# Mutating an antibody Fv against acyl carrier protein

The target, acyl carrier protein from the Terrabacteria group: MNNLDKIKNIVAENLGCSVEELDENTNLIEDLKADSLDIVELTMAIEEEFGISIKDEDIEKINTIGNILEYVEK

The starting Fv, with heavy (HC) and light (LC) chains each numbered sequentially: VH: EVQLVQSGAEVKKPGSSVKVSCKASGGSFRYSVISWVRQAPGQGLEWMGGILPVLGIINYAQKFQGRVTITADESTSTAYMELSSLRSEDTAVYYCARLVLGKTGYWSWGQGTLVTVSS VL: NFMLTQPHSVSESPGKTVTISCTRSSGELRPKSVYWYQQRPGSAPTTVIYRNLRLRSGVPDRFSGSIDSSSNSASLTISGLKTEDEADYYCQSYDGNLLDFVFGGGTKLTVL

Here is the predicted structure of the unmutated complex.
């Protein structure tokens, strides 16, 4: 399972949406109606899955699934 | 296990202030939402305000704006709520509630702190 | 801001089903932003339902939550009612962008 697919699964599970709806351009707030609590909770799930630490200032910059992918792969 | 232990009951005079502490154990304090809720005798739950340390967000219910101050000390995993200019109608049980993001996803409640305001 | 309206009380016999409503005055009530709490006399509230209508671990599956978008309301349903279910029940929702939390007025459940 590639990184994009892992991220889509995490987003679908945490926001209660269908993984088939998701692509790199999906905006977490505008398209999926995520609130600030959702974003923090999603960030923690990403950190756990990929074994990374996302800086506090970077949490606020996560807007799309593609943004998460870029962060995970850098 | 997630636990919240609040400071003990207090008796206060009108016009004074009270500061209630809420010590959290288990889970990440930084990634916790700490909410303060009070309950006057025979009444329902009334939200006072909350704090999310990781994003630096603090918000107060409009009713308490200007009288309530909520703070958090990450080094001791302790949140505080201070209510000033106390009146008799502020007599209530004050609860802290904690949501640890990314794990359980639900609120755990402290045991409550009775604050009695009487002359 | 918005308000959450609950009935003051409901009652039902053991073994039956009861539903407690929670109606939001303005704005959309979504499953991810609805919580339900149980409070017994003299005790702190405990969570029953949390985000996306999930049951807290240890809560019997005869408790369930639902959303009706047409009436903009949430419901807590308790089937197979037991005397131990007697408590006050509160709904709660929020605007998570501002941490702006709102509680319903509470519903006293009596099991007769």
């Amino acid at each position: 399972m590639n990184n994009l697919d892992k991220i889509k699964n995490i987003v679908a599970e945490n926001l209660g949406c269908s993984v088939e709806e998701l692509d790199e351009n999906t905006n977490l707030i505008e398209d999926l109606k995520a609130d600030s609590l959702d974003i923090v909770e999603l960030t923690m799930a990403i950190e756990e899955e990929f074994g990374i630490s996302i800086k506090d200032e970077d949490i606020e910059k996560i807007n799309t699934i593609g943004n998460i992918l870029e962060y995970v792969e850098k | 296990e997630v636990q919240l232990v609040q400071s003990g009951a207090e008796v206060k005079k009108p016009g004074s202030s009270v500061k209630v502490s809420c010590k959290a154990s288990g889970g990440s304090f930084r990634y916790s939402v700490i909410s303060w809720v009070r309950q006057a005798p025979g009444q329902g739950l009334e939200w006072m305000g909350g704090i999310l340390p990781v994003l630096g967000i603090i918000n107060y219910a409009q009713k308490f704006q200007g009288r309530v101050t909520i703070t958090a000390d990450e080094s001791t995993s302790t949140a505080y709520m201070e209510l000033s200019s106390l009146r008799s109608e502020d007599t209530a049980v004050y609860y802290c509630a904690r949501l640890v993001l990314g794990k359980t996803g639900y609120w755990s409640w402290g045991q409550g702190t009775l604050v009695t305001v009487s002359s | 801001n918005f308000m959450l309206t609950q009935p003051h009380s409901v009652s039902e016999s053991p073994g039956k089903t009861v539903t407690i409503s929670c109606t939001r005055s303005s704005g959309e009530l979504r499953p991810k932003s609805v919580y339900w709490y149980q409070q017994r006399p003299g005790s702190a509230p405990t969570t029953v339902i949390y985000r996306n209508l999930r049951l807290r671990s240890g809560v019997p599956d005869r408790f369930s939550g639902s959303i009706d978008s047409s009436s903009n309301s949430a419901s807590l349903t308790i089937s197979g009612l037991k005397t131990e279910d007697e408590a006050d029940y509160y709904c709660q929702s929020y605007d998570g962008n501002l941490l702006d939390f709102v509680f319903g007025g509470g519903t006293k459940l009596t099991v007769l």

All structures and binding effects here were predicted by computation, and none was measured in a lab.

## HC L52D and LC R30A

On this prediction, HC L52D with LC R30A made binding weaker. In the starting design, HC L52 in CDR-H2 grazed target L37 and V40, and LC R30 in CDR-L1 just reached target K33.

The mutant could not be placed reliably on the target. A carboxylate beside hydrophobic side chains was a plausible liability, though either mutation could have been responsible. The starting design remained the incumbent, the best so far.

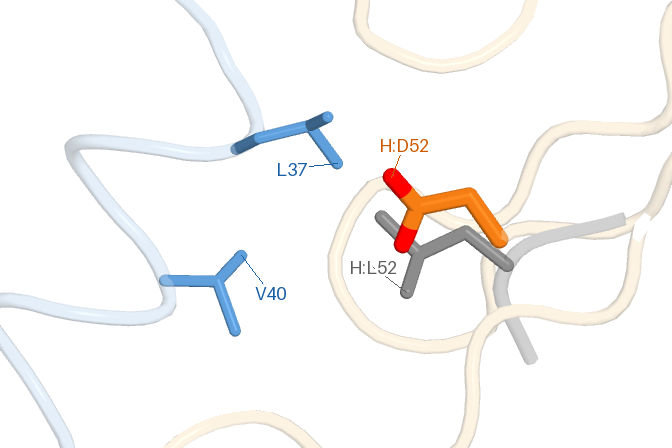
HC L52D overlaid on the incumbent's pose near target L37 and V40, with the old side chain gray, the new one orange and target residues blue. Throughout, dashed lines are the polar contacts of just the one model drawn; some don't hold up in repeat predictions, and the text doesn't count them.

## HC P53T and HC I57T

HC P53T with HC I57T basically left predicted binding where it was. Neither CDR-H2 position held a steady contact with the target, before or after, which may be why small polar threonines were tolerated. Nearby HC L52 settled against target L37 without a clear benefit, and neither mutation was kept.

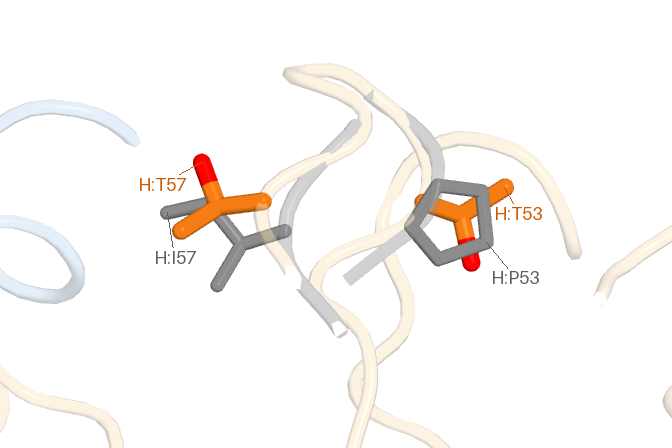
HC P53T and HC I57T, with no target residue close enough to draw.

## LC R30D and LC D100L

Relative to the incumbent, modelled binding stayed about the same with LC R30D and LC D100L. Reversing the charge at LC 30 removed its glancing contact with target K33, while LC 100 in CDR-L3 engaged the target as neither aspartate nor leucine. Elsewhere, LC N52 gained hydrogen bonds to the backbone of target E13 and N14. The incumbent stayed.

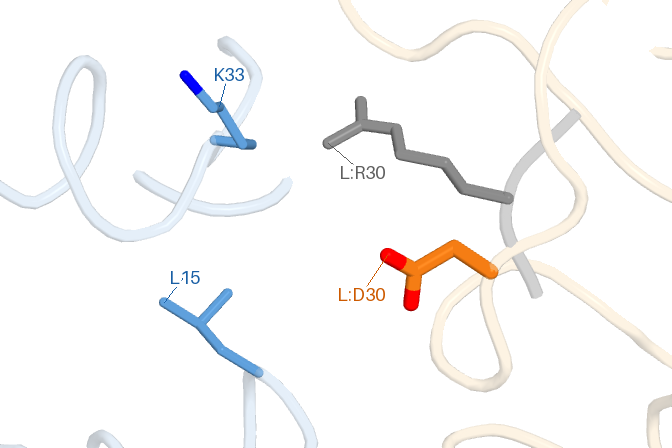
LC R30D with target L15 and K33.

## HC G102F and LC N97Y

The mutant carrying HC G102F and LC N97Y had lower predicted affinity than the incumbent. HC G102 in CDR-H3 had made a backbone hydrogen bond to target E41. LC N97 in CDR-L3 had rested against target D35 and hydrogen-bonded to target S36.

No trustworthy pose emerged with the aromatic rings in place. They may have crowded these close polar contacts, but their effects could not be separated. Both were dropped.

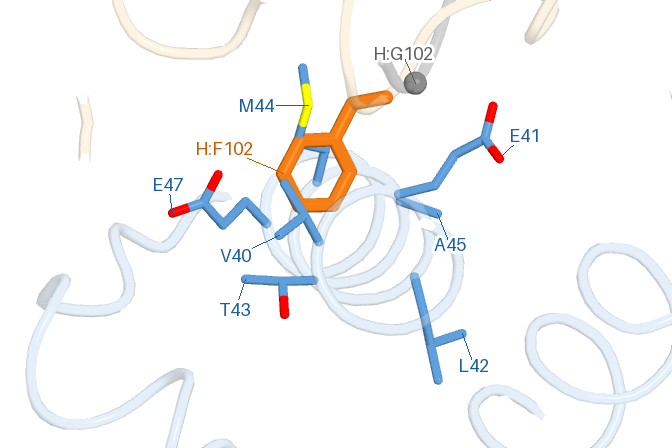
HC G102F overlaid on the incumbent's pose, among target residues including V40, E41, M44 and E47.

## HC L55H and HC G102L

The HC L55H and HC G102L mutations together compromised computed affinity. HC L55 in CDR-H2 had lain against target V40, and HC G102 had supplied the backbone bond to target E41.

The mutant's binding geometry was uncertain. Histidine may have been too polar for the valine, or leucine too bulky for a glycine site. The incumbent was unchanged.

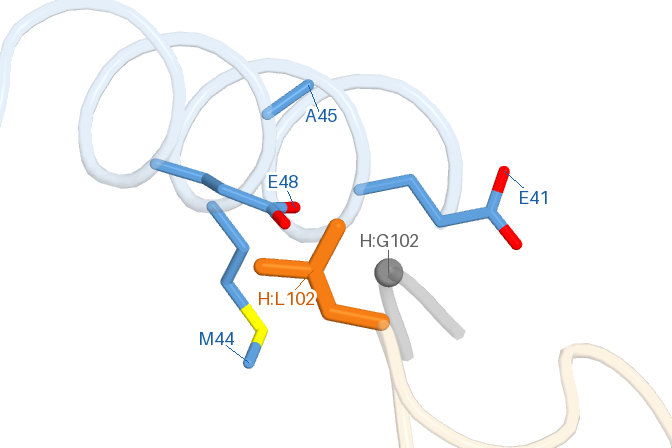
HC G102L with target E41, M44, A45 and E48.

## HC Y31K

HC Y31K was expected to strengthen the complex greatly. The tyrosine in CDR-H1 had leaned on target V40 and M44. Lysine preserved that packing and added a salt bridge to target E47.

Lysine probably suited this spot because its hydrocarbon stem could lie along the hydrophobic patch while its charged tip reached the acid beyond. HC V54 also gained packing against target D56, while LC L99 lost its contact with target L37. This mutant became the incumbent.

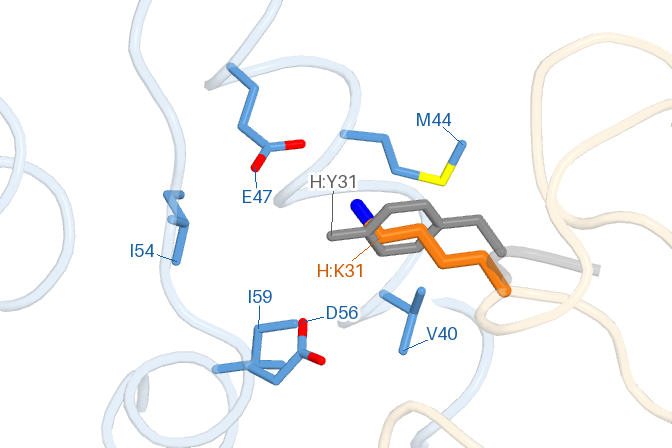
HC Y31K with target V40, M44, E47, I54, D56 and I59.

## HC W107P and LC E28S

By this prediction, HC W107P with LC E28S made binding stronger. Neither HC 107 in CDR-H3 nor LC 28 in CDR-L1 touched the target consistently in either form, so direct contacts did not explain the gain.

Elsewhere, HC V33 now met target L37 and HC L55 met target S36, perhaps reflecting a shift in how the loops sat. Both mutations were carried forward.

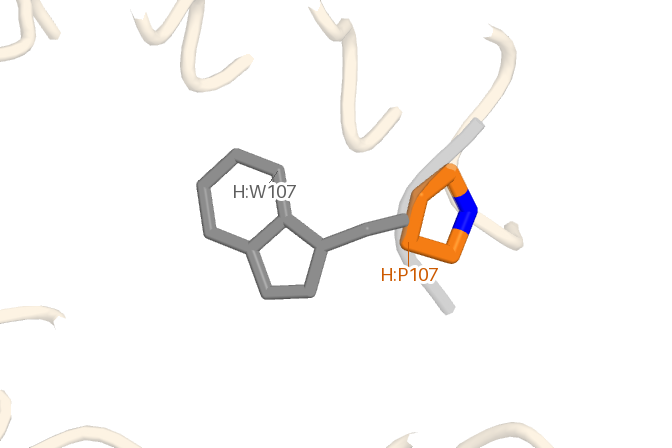
HC W107P, with no target residue near enough to show.

## HC K31Y and LC N97S

HC K31Y with LC N97S pushed predicted binding sharply downward. The restored tyrosine still covered target V40 and M44, but the salt bridge to target E47 was gone. HC V54 also let go of target D56, and HC L55 of target S36.

LC N97 by now only brushed target D35 and S36, and serine did likewise. Given the earlier result for HC Y31K alone, losing the lysine was the likelier cause. Neither mutation was kept.

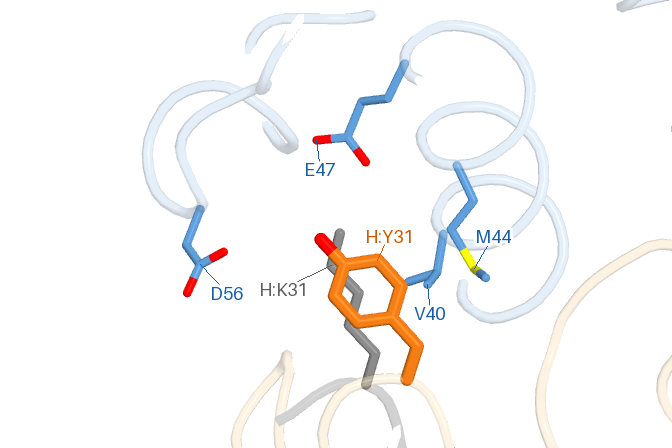
HC K31Y with target V40, M44, E47 and D56.

## LC N97R

With LC N97R, modelled binding held roughly level with the incumbent. Arginine skimmed target D35 and S36 just as asparagine had. It formed no salt bridge with the aspartate, suggesting that merely putting a positive charge near an acid was not enough. The incumbent kept its asparagine.

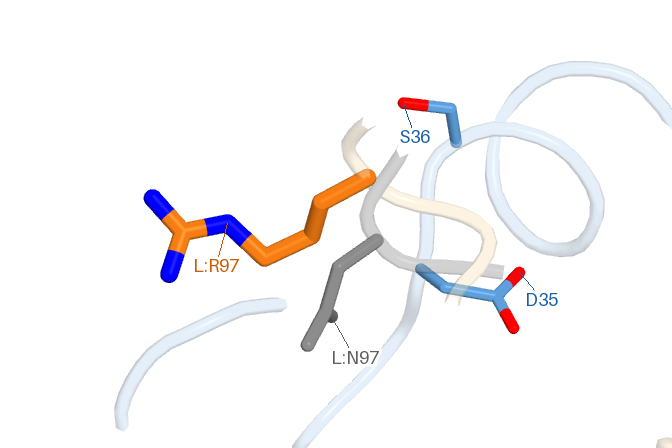
LC N97R with target D35 and S36.

## HC L52V and HC V54M

Predicted affinity was far lower for HC L52V with HC V54M. In CDR-H2, the shorter valine at HC 52 kept a faint contact with target L37 but no longer reached V40. Methionine at HC 54 stayed on target V40 and traded D56 for I59.

Farther away, HC L101 came off target L37, and LC K32 lost its salt bridge to target E41. New packing between LC K32 and target D38, and a bridge from LC R54 to target E13, apparently did not compensate. The pair may have disturbed the fit around the hydrophobic patch, and it was discarded.

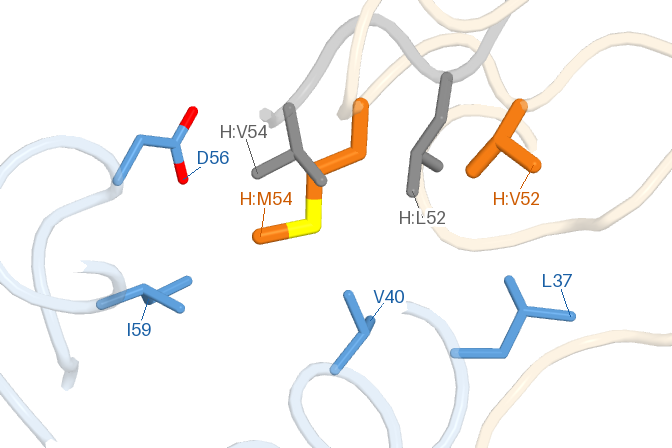
HC L52V and HC V54M with target L37, V40, D56 and I59.

## HC R30Y

The HC R30Y mutation reduced computed affinity. Arginine in CDR-H1 had formed a salt bridge with target D56. Tyrosine packed against the same aspartate and hydrogen-bonded to it, while HC V54 lost its own contact there. A neutral hydroxyl seemed a poor substitute for a positive charge beside this acid, so the arginine stayed.

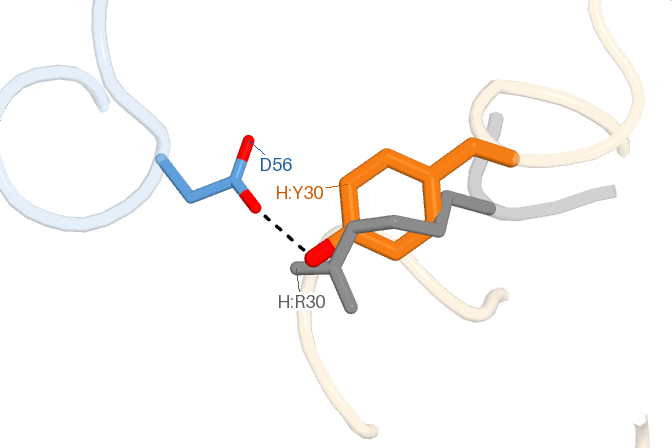
HC R30Y with target D56.

## LC N97R and LC D100L

Together, LC N97R and LC D100L were expected to strengthen the complex. The contacts offered little explanation: LC 97 went from grazing target D35 and S36 to grazing only D35, and LC 100 had no lasting contact either way.

Removing a negative charge may have eased repulsion from this acidic target. LC N97R alone had made little difference, which pointed to LC D100L or the combination, although LC D100L had brought no gain alongside LC R30D. Both mutations entered the incumbent.

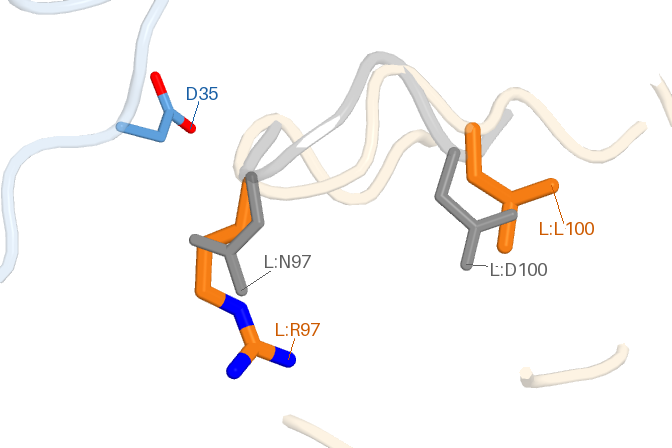
LC N97R and LC D100L with target D35.

## HC G102R and LC R51M

On this prediction, HC G102R with LC R51M made binding much weaker. Both original residues had held target E41, HC G102 through its backbone and LC R51 in CDR-L2 through a salt bridge.

The new arginine lay against target M44 and bridged to E48, while methionine offered target E41 only packing. LC L99 regained target L37. Losing the polar bonds to target E41 probably outweighed these additions, and the pair was rejected.

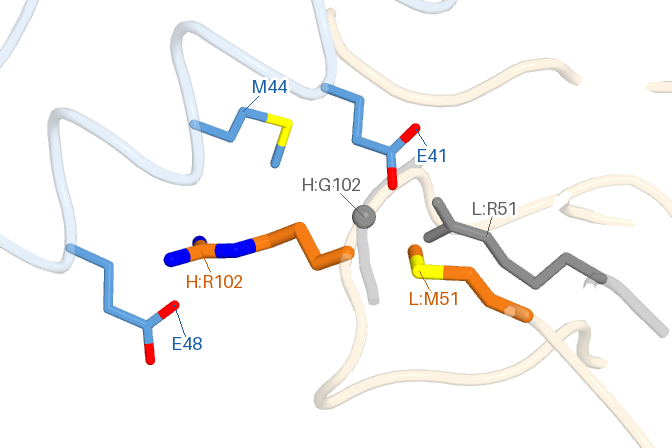
HC G102R and LC R51M with target E41, M44 and E48.

## HC L52D

HC L52D alone drove predicted binding steeply downward. Leucine had only lightly touched target L37 and V40, yet with aspartate the Fv had no dependable pose. Burying a charge beside nonpolar residues is costly, and the target's acidity may have added repulsion. Even a light contact could evidently be sensitive to chemistry. The leucine was retained.

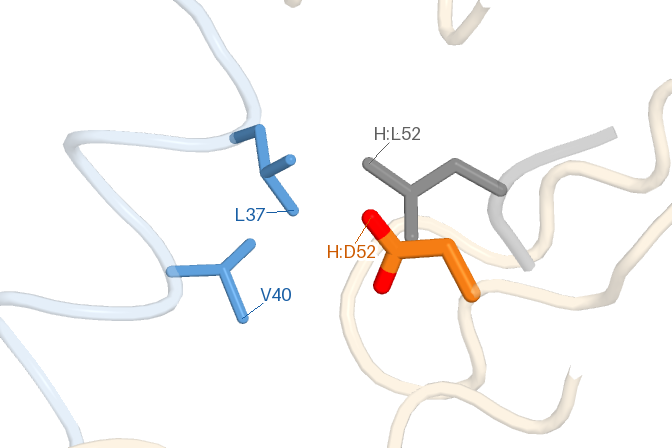
HC L52D with target L37 and V40.

## LC R30D and LC L98R

Relative to the incumbent, modelled binding deteriorated with LC R30D and LC L98R. LC R30 by this stage formed salt bridges with target D35 and D38, which aspartate abolished. LC 98 in CDR-L3 had no stable contact before or after.

LC K32 also lost its bonds to target E41 and the N14 backbone, although LC R51 gained a bridge to target D38 and packing against E41. LC R30D may have been tolerated earlier because the arginine then had no bridges to lose, but its partner mutation differed too. The incumbent stood.

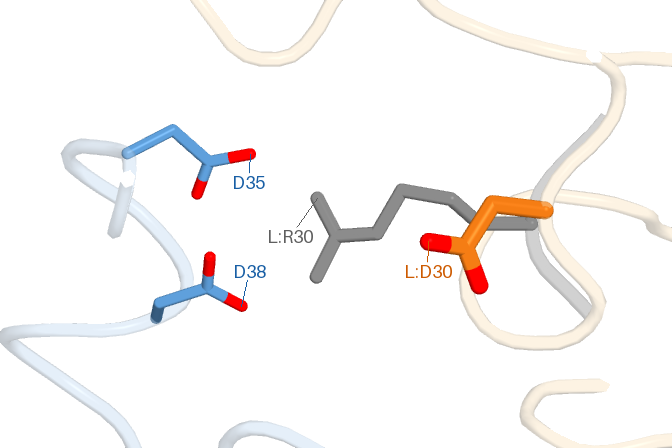
LC R30D with target D35 and D38.

## LC R97N

The LC R97N mutant had predicted affinity similar to the incumbent's. Where arginine had only skirted target D35, asparagine nestled against it and hydrogen-bonded to the backbone of target S36. Meanwhile, HC L101 lost its packing with target L37.

This suggested that the arginine was dispensable and that LC D100L mattered more in their joint gain. The reversion was not adopted.

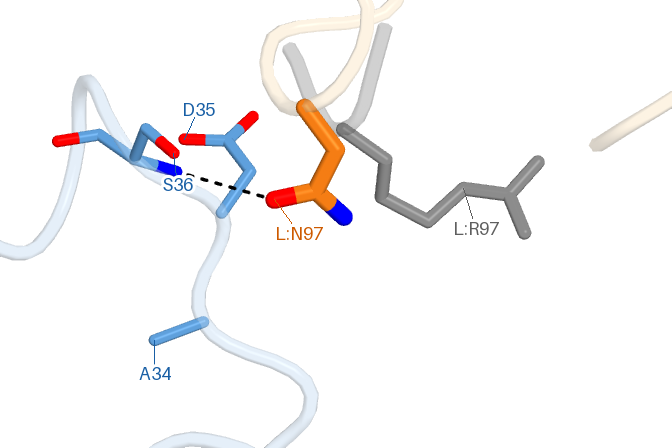
LC R97N with target A34, D35 and S36.

## What this target wanted from a binder

The best design overall: VH: EVQLVQSGAEVKKPGSSVKVSCKASGGSFRKSVISWVRQAPGQGLEWMGGILPVLGIINYAQKFQGRVTITADESTSTAYMELSSLRSEDTAVYYCARLVLGKTGYPSWGQGTLVTVSS VL: NFMLTQPHSVSESPGKTVTISCTRSSGSLRPKSVYWYQQRPGSAPTTVIYRNLRLRSGVPDRFSGSIDSSSNSASLTISGLKTEDEADYYCQSYDGRLLLFVFGGGTKLTVL

It carried HC Y31K, HC W107P, LC E28S, LC N97R and LC D100L. It was predicted to bind far better than the start, with a confidently modelled interface.

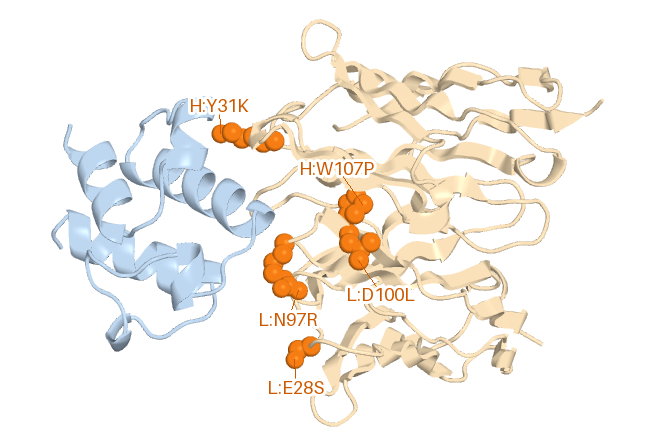
The whole final complex, with the target pale blue, the binder pale orange and side chains that differ from the start as orange spheres.

The predictions favored a hydrophobic center ringed by positive charge. HC V33, V54, L55 and L101, with LC Y94, covered target L37 and V40, with leucine preferred at neighboring HC 52. Around them, HC R30 paired with target D56, while LC R30, K32 and R51 engaged the cluster of target D35, D38 and E41. The clearest single gain came from lysine at HC 31, which packed against target V40 and M44 and reached E47.

They also favored keeping glycine at HC 102, with its backbone bond to target E41, although every replacement there came with a second mutation. Changes away from the contacts helped in some pairs, for less certain reasons. On these predictions, the things to avoid were an acid at HC 52, resizing HC 52 and 54 together, and giving up established salt bridges to the target's acidic rim.